User: The target is peptide methionine sulfoxide reductase MsrB from Herminiimonas arsenicoxydans.

Target sequence: MTEKVIKTDAEWRAMLDDEEYDVTRHAATEAPFSGRYWDHHEHGIYTCVCCNTPLFASDAKFDSGCGWPSYFTALNPDNVKEKIDRAYGMIRTEVICNVCDAHLGHVFNDGPPPTGLRYCINSASLRFDATPDLNES

Starting minibinder sequence: QSLHDAMLEVGDMMLASAQSEGQKGLVSGLMMQVTYLLQQFEKPKFDKAKVLKALKQLIKAIKRKRPRGARRFVRKLRRIHRRVAA

Predicted starting complex, target first:
């Protein structure tokens, strides 16, 4: 069972900066090549900016050239959900944090092996934890 | 024609020209960039420098990926770029 994180709009606005809020709560798209993670190559885990749920691992990150951080798989499929997005007459698959319903980005089928998938994620929806060995003190 | 409607027309043309699953994949992979621009052109004011850079990057991506109709899309995007730069 996934426990949900439910907050009011005012609570989200208080804890997120303007871009984080616009992206995660209103599905804005950040400018290409502007975010903190499109050219980021450290080893670790990318978590939801809203609820800190682990979403993507650096091991799945690749350089897509599109201007957003890209991953060929989610860390845990139960932590994301997918929804059909019909905005602007397009049919795309939206990727959403399954814990707090934050908009993350979209997934496309033009990605590399092994999955053929490209999770194209807004940096503004993510934070990064560079601590892969939890047994170190 | 507004910048938003011009950009929507390009997005529509790209989607309409994609007949095979392979072409749909190529075009789909460009739709984040198209959506960013559409969202900017919905605003009464947008960051001109960011939009001009995004237009150049979209043109570059189209020229590299070569979706069906790429020359026509590039031509229309160059017109949009000139309108923003003016």
């Amino acid at each position: 069972m996934t426990e949900k994180v439910i907050k009011t709009d005012a609570e989200w606005r208080a804890m997120l900066d303007d871009e984080e809020y616009d992206v995660t709560r209103h599905a804005a798209t950040e400018a290409p090549f502007s975010g903190r993670y499109w050219d980021h190559h450290e080893h670790g885990i990318y978590t939801c900016v809203c609820c800190n749920t682990p979403l993507f691992a650096s091991d799945a990150k690749f350089d897509s050239g599109c201007g957003w951080p890209s991953y060929f798989t989610a860390l845990n499929p139960d932590n994301v959900k997918e929804k059909i997005d019909r905005a602007y007459g397009m049919i795309r698959t939206e990727v959403i944090c399954n814990v707090c319903d934050a908009h993350l980005g979209h997934v496309f089928n033009d990605g590399p092996p092994p999955t053929g998938l490209r999770y194209c994620i807004n940096s503004a929806s993510l934070r990064f934890d560079a601590t892969p060995d939890l047994n170190e003190s | 024609q507004s910048l938003h409607d011009a950009m929507l027309e390009v997005g529509d043309m790209m989607l309409a020209s994609a007949q095979s699953e392979g072409q749909k994949g190529l075009v789909s992979g460009l739709m984040m960039q198209v959506t960013y621009l559409l969202q900017q052109f919905e605003k009464p004011k947008f960051d001109k420098a960011k939009v001009l850079k995004a237009l150049k990057q979209l043109i570059k991506a189209i020229k590299r990926k070569r979706p069906r109709g790429a020359r026509r899309f590039v031509r229309k995007l160059r017109r949009i770029h000139r309108r923003v730069a003016a």

Expert: All structures and outcomes here are computed, with each effect drawn from comparing predicted interfaces rather than from measurement.

User: The binder's Tyr36 rests against target Thr29, Glu30, Ala31 and Pro32. Does Tyr36Leu improve binding?

Expert: No, predicted binding is far worse, and no reliable complex emerges. Leucine probably cannot cover this loop as the broad aromatic ring does.

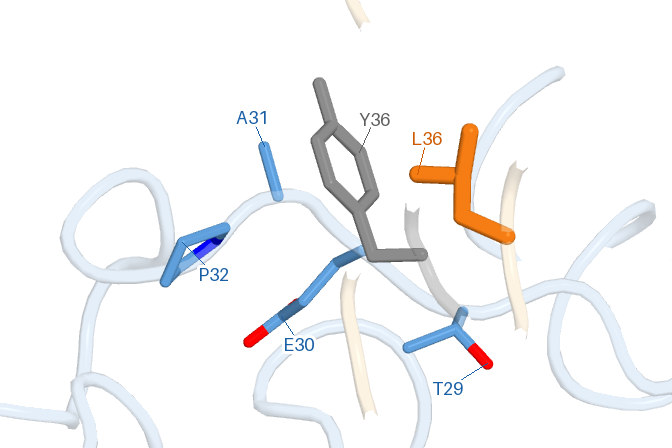
Tyr36Leu beside target Thr29 to Pro32, with the old side chain gray, the new one orange and target residues blue. Each close-up shows one of several predicted models, with close polar atoms joined by dashes; the text counts only contacts that most of the models share.

User: Binder Glu42 touches and hydrogen-bonds to target Tyr88. Does Glu42Ile favour binding or disfavour it?

Expert: The prediction disfavours it. Isoleucine still touches Tyr88 but cannot hydrogen-bond to it, which likely explains the loss.

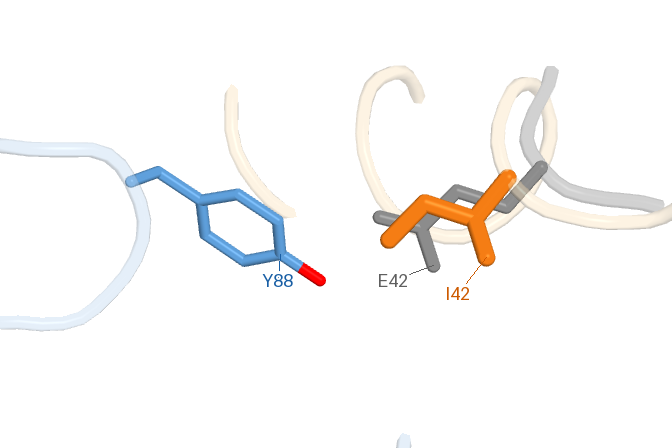
Glu42Ile beside target Tyr88.

User: Binder Leu15 lies against target Met90. Evaluate the effect of Leu15Tyr on affinity.

Expert: There is no discernible effect on predicted affinity. Tyrosine keeps the Met90 contact, and its extra bulk seems to add nothing. The starting design remains the current lead.

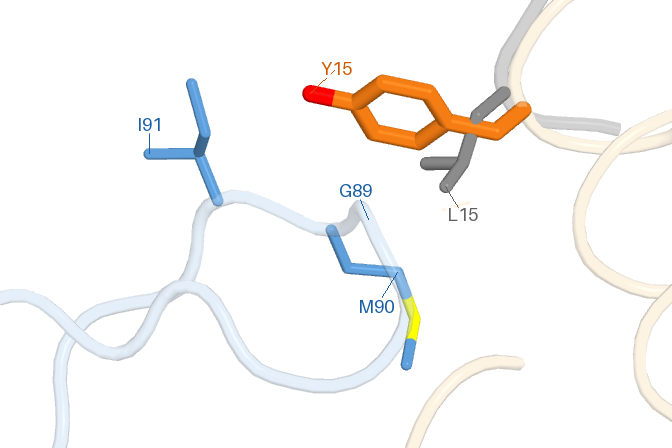
Leu15Tyr beside target Gly89, Met90 and Ile91.

User: Binder Leu8 contacts target Tyr88, and Gly25 grazes target Asp110. Binder Gln39 touches target Ala28 and hydrogen-bonds to the backbone of Ala27 and Thr29. How does Leu8Tyr/Gly25Asn/Gln39Leu affect recognition?

Expert: Predicted recognition suffers greatly, with no dependable binding arrangement. Leucine cannot make glutamine's hydrogen bonds, though any of the three mutations could be responsible.

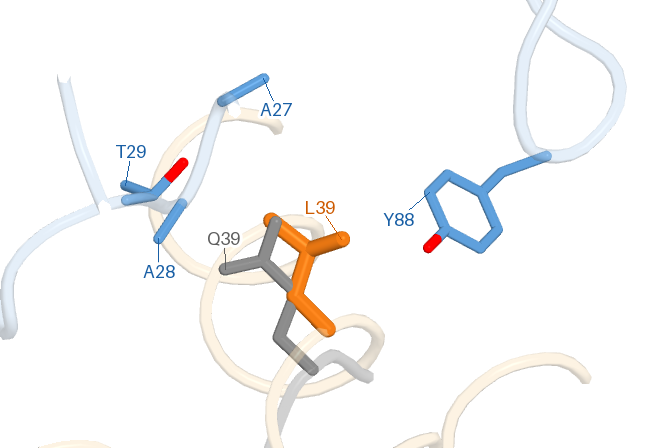
Gln39Leu beside target Ala27, Ala28, Thr29 and Tyr88.

User: Binder Met32 nestles among target Thr29, Trp68, Phe108 and Cys120. What's the binding outcome of Met32Asp?

Expert: A predicted reduction. Aspartate keeps Trp68 and Phe108 and forms a salt bridge with target Arg92, but loses Thr29 and Cys120. A short, charged side chain probably suits this largely nonpolar pocket poorly.

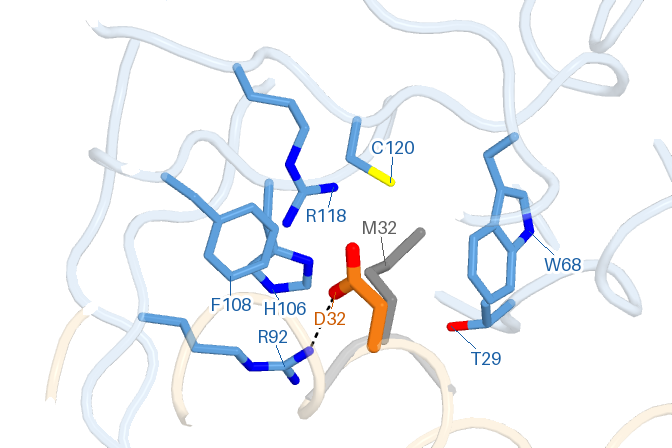
Met32Asp among target Thr29, Trp68, Arg92, Phe108 and Cys120.

User: Binder Val34 brushes target Met90, while Leu8 meets target Tyr88 and Gln39 bonds to the target backbone. Does Leu8Asp/Val34Ile/Gln39Lys improve binding?

Expert: No, modelled binding is much worse, and the binder finds no convincing placement. Lysine can donate hydrogen bonds but cannot accept them as glutamine can, which may matter, although its effect is not isolated.

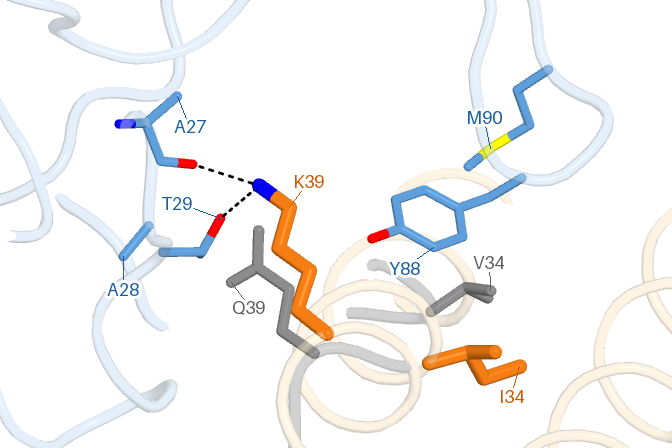
Gln39Lys and Val34Ile near target Ala27 to Thr29, Tyr88 and Met90.

User: Binder His4 skims target Tyr88, Met31 contacts target Met90, and Gln39 holds the target backbone. Does His4Gln/Met31Val/Gln39Arg favour binding or disfavour it?

Expert: The prediction strongly disfavours it. Gln4 and Val31 keep their predecessors' contacts, but Arg39 touches Ala28 without the backbone bonds, and binder Tyr36 loses target Thr29. A looser grip on that loop is the likely cause.

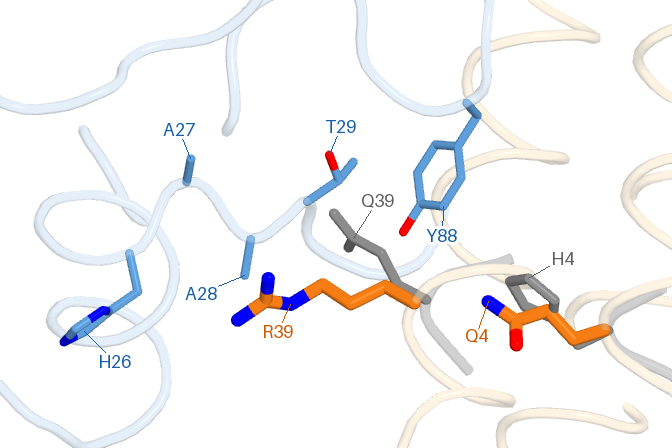
Gln39Arg and His4Gln near target His26 to Thr29 and Tyr88.

User: Binder Thr35 hydrogen-bonds to target Arg92, Tyr36 covers the target loop, and Glu42 bonds to target Tyr88. Evaluate the effect of Thr35Glu/Tyr36Ile/Glu42Ile on affinity.

Expert: Predicted affinity decreases sharply, and no reliable complex forms. Glu42Ile and removing the Tyr36 ring each hurt alone, so this says little about Thr35Glu.

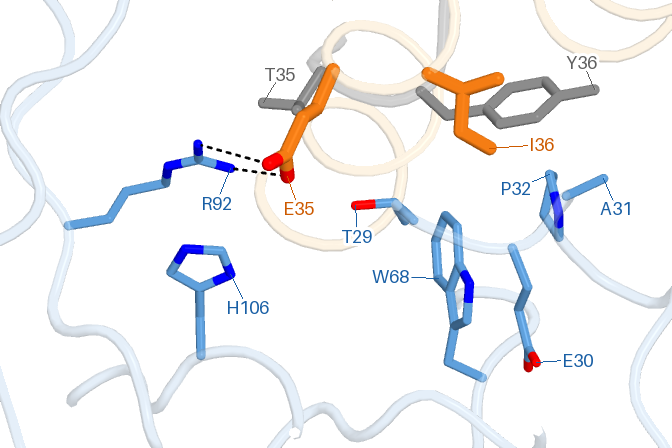
Tyr36Ile and Thr35Glu near target Thr29 to Pro32 and Arg92.

User: How does Gln39Ile alone affect recognition, given that binder Gln39 bonds to target Ala27 and Thr29?

Expert: Recognition suffers badly in the prediction, leaving no trustworthy placement. With the position isolated, the inference is firmer: the target's backbone seems to need glutamine's amide, which a branched hydrocarbon cannot replace.

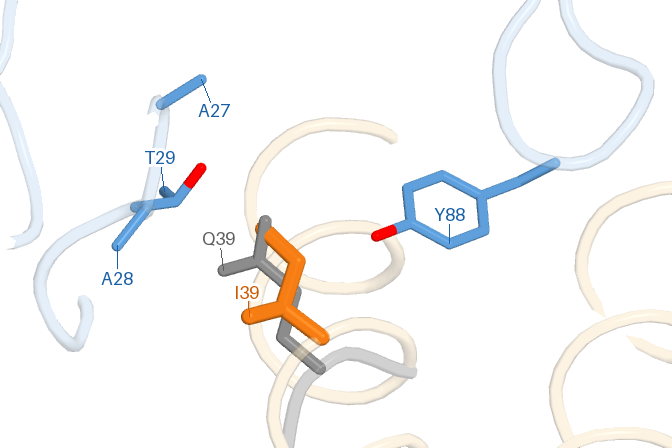
Gln39Ile beside target Ala27, Ala28, Thr29 and Tyr88.

User: Binder Ser28 touches target Phe108, Tyr36 spans target Thr29 to Pro32, and Leu38 contacts target Tyr88. What's the binding outcome of Ser28Ala/Tyr36Arg/Leu38Gln?

Expert: A large predicted reduction, without a credible complex. Losing the Tyr36 ring might be enough, but the variant also removes a hydroxyl and makes a nonpolar contact polar.

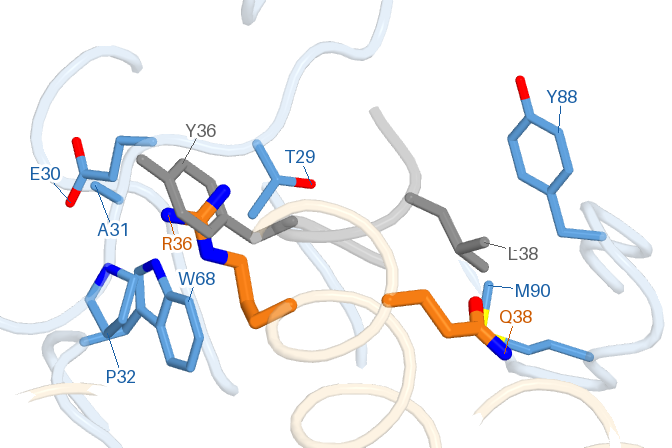
Tyr36Arg and Leu38Gln near target Thr29 to Pro32, Tyr88 and Met90.

User: Back in the pocket of target Thr29, Trp68, Phe108 and Cys120, does the binder mutation Met32Leu improve binding?

Expert: No, it makes predicted binding far worse. Leucine trades Thr29 for target His106, and binder Leu8 loses target Tyr88. Those shifts hardly explain so large a drop, but methionine's flexible, unbranched chain may fit better.

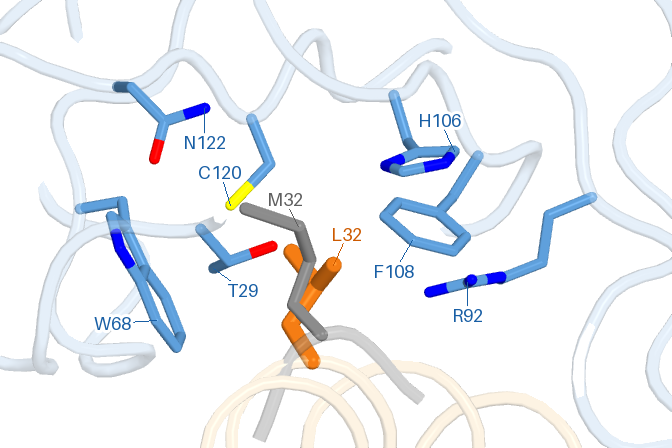
Met32Leu among target Thr29, Trp68, His106, Phe108 and Cys120.

User: Binder Asp12 only grazes target Tyr88. Does Asp12Ile favour binding or disfavour it?

Expert: Neither, the prediction suggests. Isoleucine makes no lasting target contact, so the position seems peripheral. The current lead is still the starting design.

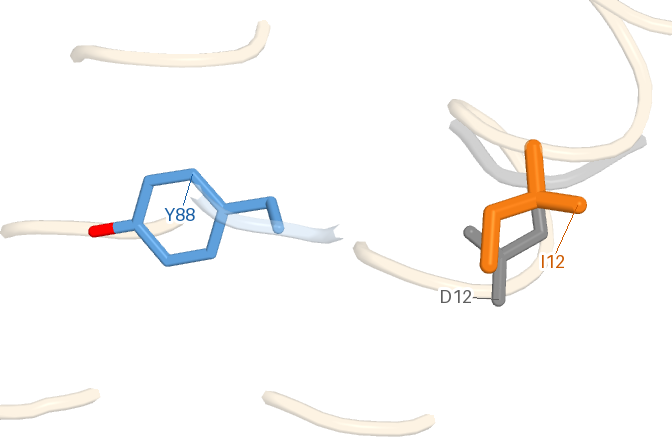
Asp12Ile near target Tyr88.

User: Binder His4 also just reaches target Tyr88. Evaluate the effect of His4Phe on affinity.

Expert: Predicted affinity increases. Phenylalanine settles against Tyr88, and binder Gln39 now touches that tyrosine too. A larger, less polar ring plausibly makes a better partner for it. This variant becomes the current lead.

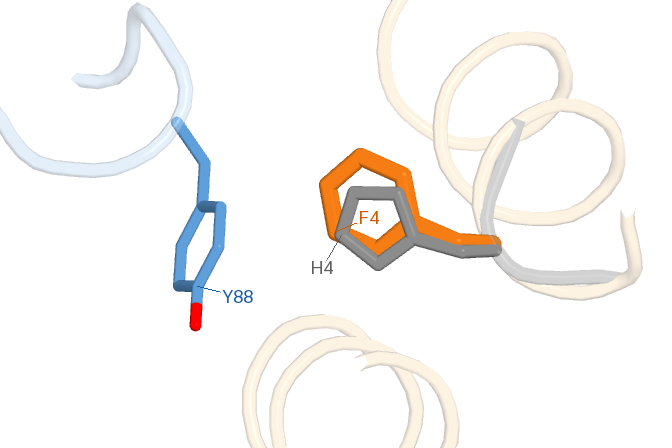
His4Phe beside target Tyr88.

User: Binder Phe4 now rests on target Tyr88. Binder Thr35 touches target Tyr88, Met90 and Arg92, bonding to the last, and Arg64 brushes target Gly65. How does Phe4Gly/Thr35Asp/Arg64Ser affect recognition?

Expert: Predicted recognition looks essentially the same. Gly4 and Ser64 make no lasting contact. Asp35 gives up Tyr88 and Met90 but forms a salt bridge with Arg92 and a hydrogen bond to target Thr29, which binder Gln39 now also lies against. These gains may offset the lost ring. The current lead keeps Phe4, Thr35 and Arg64.

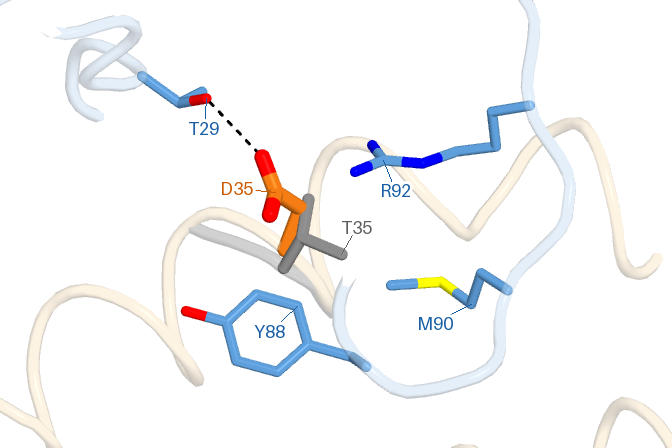
Thr35Asp among target Thr29, Tyr88, Met90 and Arg92.

User: Binder Met31 sits against target Met90. What's the binding outcome of Met31Gln?

Expert: A predicted improvement. Glutamine keeps Met90 and reaches target Arg92, while binder Ser28 gains a hydrogen bond to target Asp110 and Met32 gains contact with target His106. A long chain with a polar tip probably suits this spot between methionine and arginine. Met31Gln joins His4Phe in the current lead.

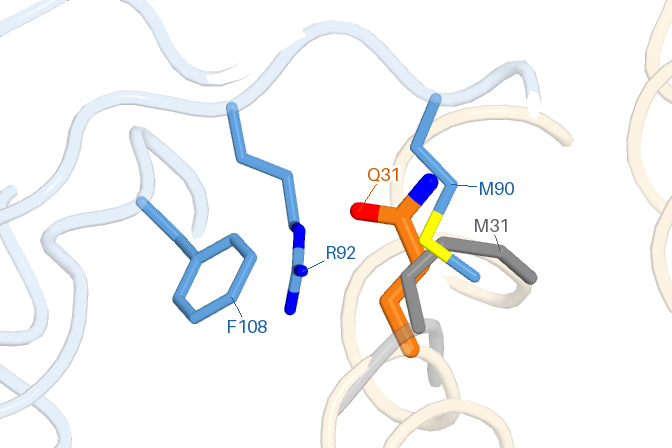
Met31Gln beside target Met90, Arg92 and Phe108.

User: Binder Tyr36 still covers target Thr29 to Pro32. Does Tyr36Arg alone improve binding?

Expert: No, computed binding is far worse. Arginine bonds to the Thr29 backbone and touches Ala31, but loses Glu30 and Pro32. Other contacts rearrange: binder Ser28 gains a bond to target Arg118, for instance, while binder Gln33 loses its bond to target Cys66. New hydrogen bonds apparently cannot replace the ring's broad coverage.

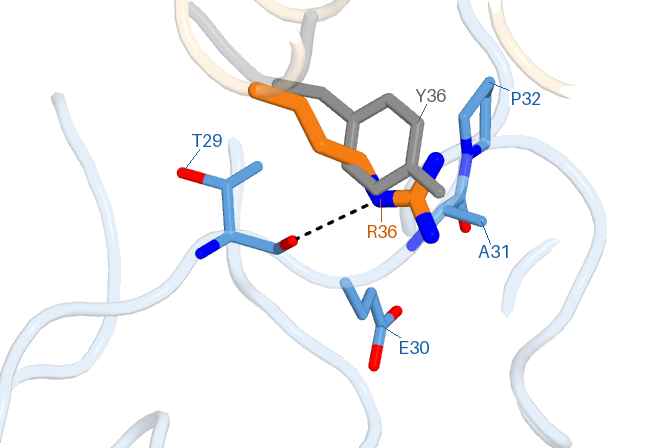
Tyr36Arg beside target Thr29 to Pro32.

User: Binder Gly29 grazes target Cys66, Asp110 and Arg118. Binder Gln33 touches target Trp68 and bonds to the Cys66 backbone, while His81 has no lasting contact. Does Gly29Leu/Gln33His/His81Tyr favour binding or disfavour it?

Expert: The prediction favours it. His33 keeps both interactions and adds target Pro32, Leu29 only brushes Cys66, and Tyr81 stays clear. Binder Lys24 now bonds to the backbone of target Asn109, and Ser28 touches target Phe108 and bonds to Arg118, though Leu8 loses target Tyr88. Histidine may help by combining a ring with hydrogen bonding, but no mutation can be credited alone. All three enter the current lead.

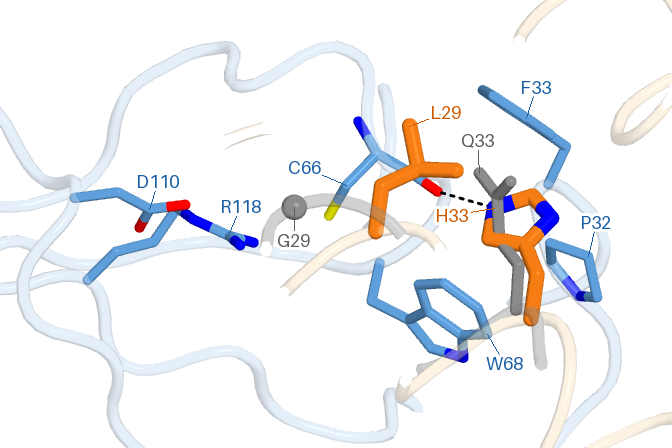
Gln33His and Gly29Leu near target Pro32, Cys66, Trp68, Asp110 and Arg118.

User: Which design is best overall, and what does this target want?

Expert: The best carries His4Phe/Gly29Leu/Met31Gln/Gln33His/His81Tyr. It has a confidently modelled interface and is predicted to bind far better than the start.

Final sequence: QSLFDAMLEVGDMMLASAQSEGQKGLVSLLQMHVTYLLQQFEKPKFDKAKVLKALKQLIKAIKRKRPRGARRFVRKLRRIYRRVAA

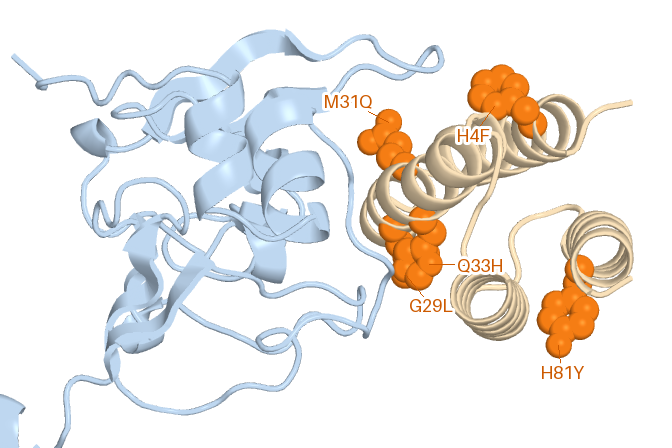
The final complex, with the target pale blue, the binder pale orange and side chains that differ from the start as orange spheres.

The binder's second helix carries most of the interface. The predictions favour tyrosine at binder position 36 across target Thr29 to Pro32, glutamine at 39 for the backbone of target Ala27 and Thr29, and methionine at 32 beside target Trp68, Phe108 and Cys120.

Around that core, they favour a hydrogen-bonding glutamate at 42 and, less critically, phenylalanine at 4, both against target Tyr88. Glutamine suits 31, and a small polar residue at 35 can engage target Arg92. Histidine at 33 looks suitable, though it is assessed only alongside other mutations. Positions 12 and 15 tolerate the replacements tried.

The predictions argue against aliphatic or positively charged replacements at 36 and 39, leucine or aspartate at 32, and isoleucine at 42. At 32 and 36, even a new salt bridge or hydrogen bond does not appear to repay the loss of a well-fitting side chain.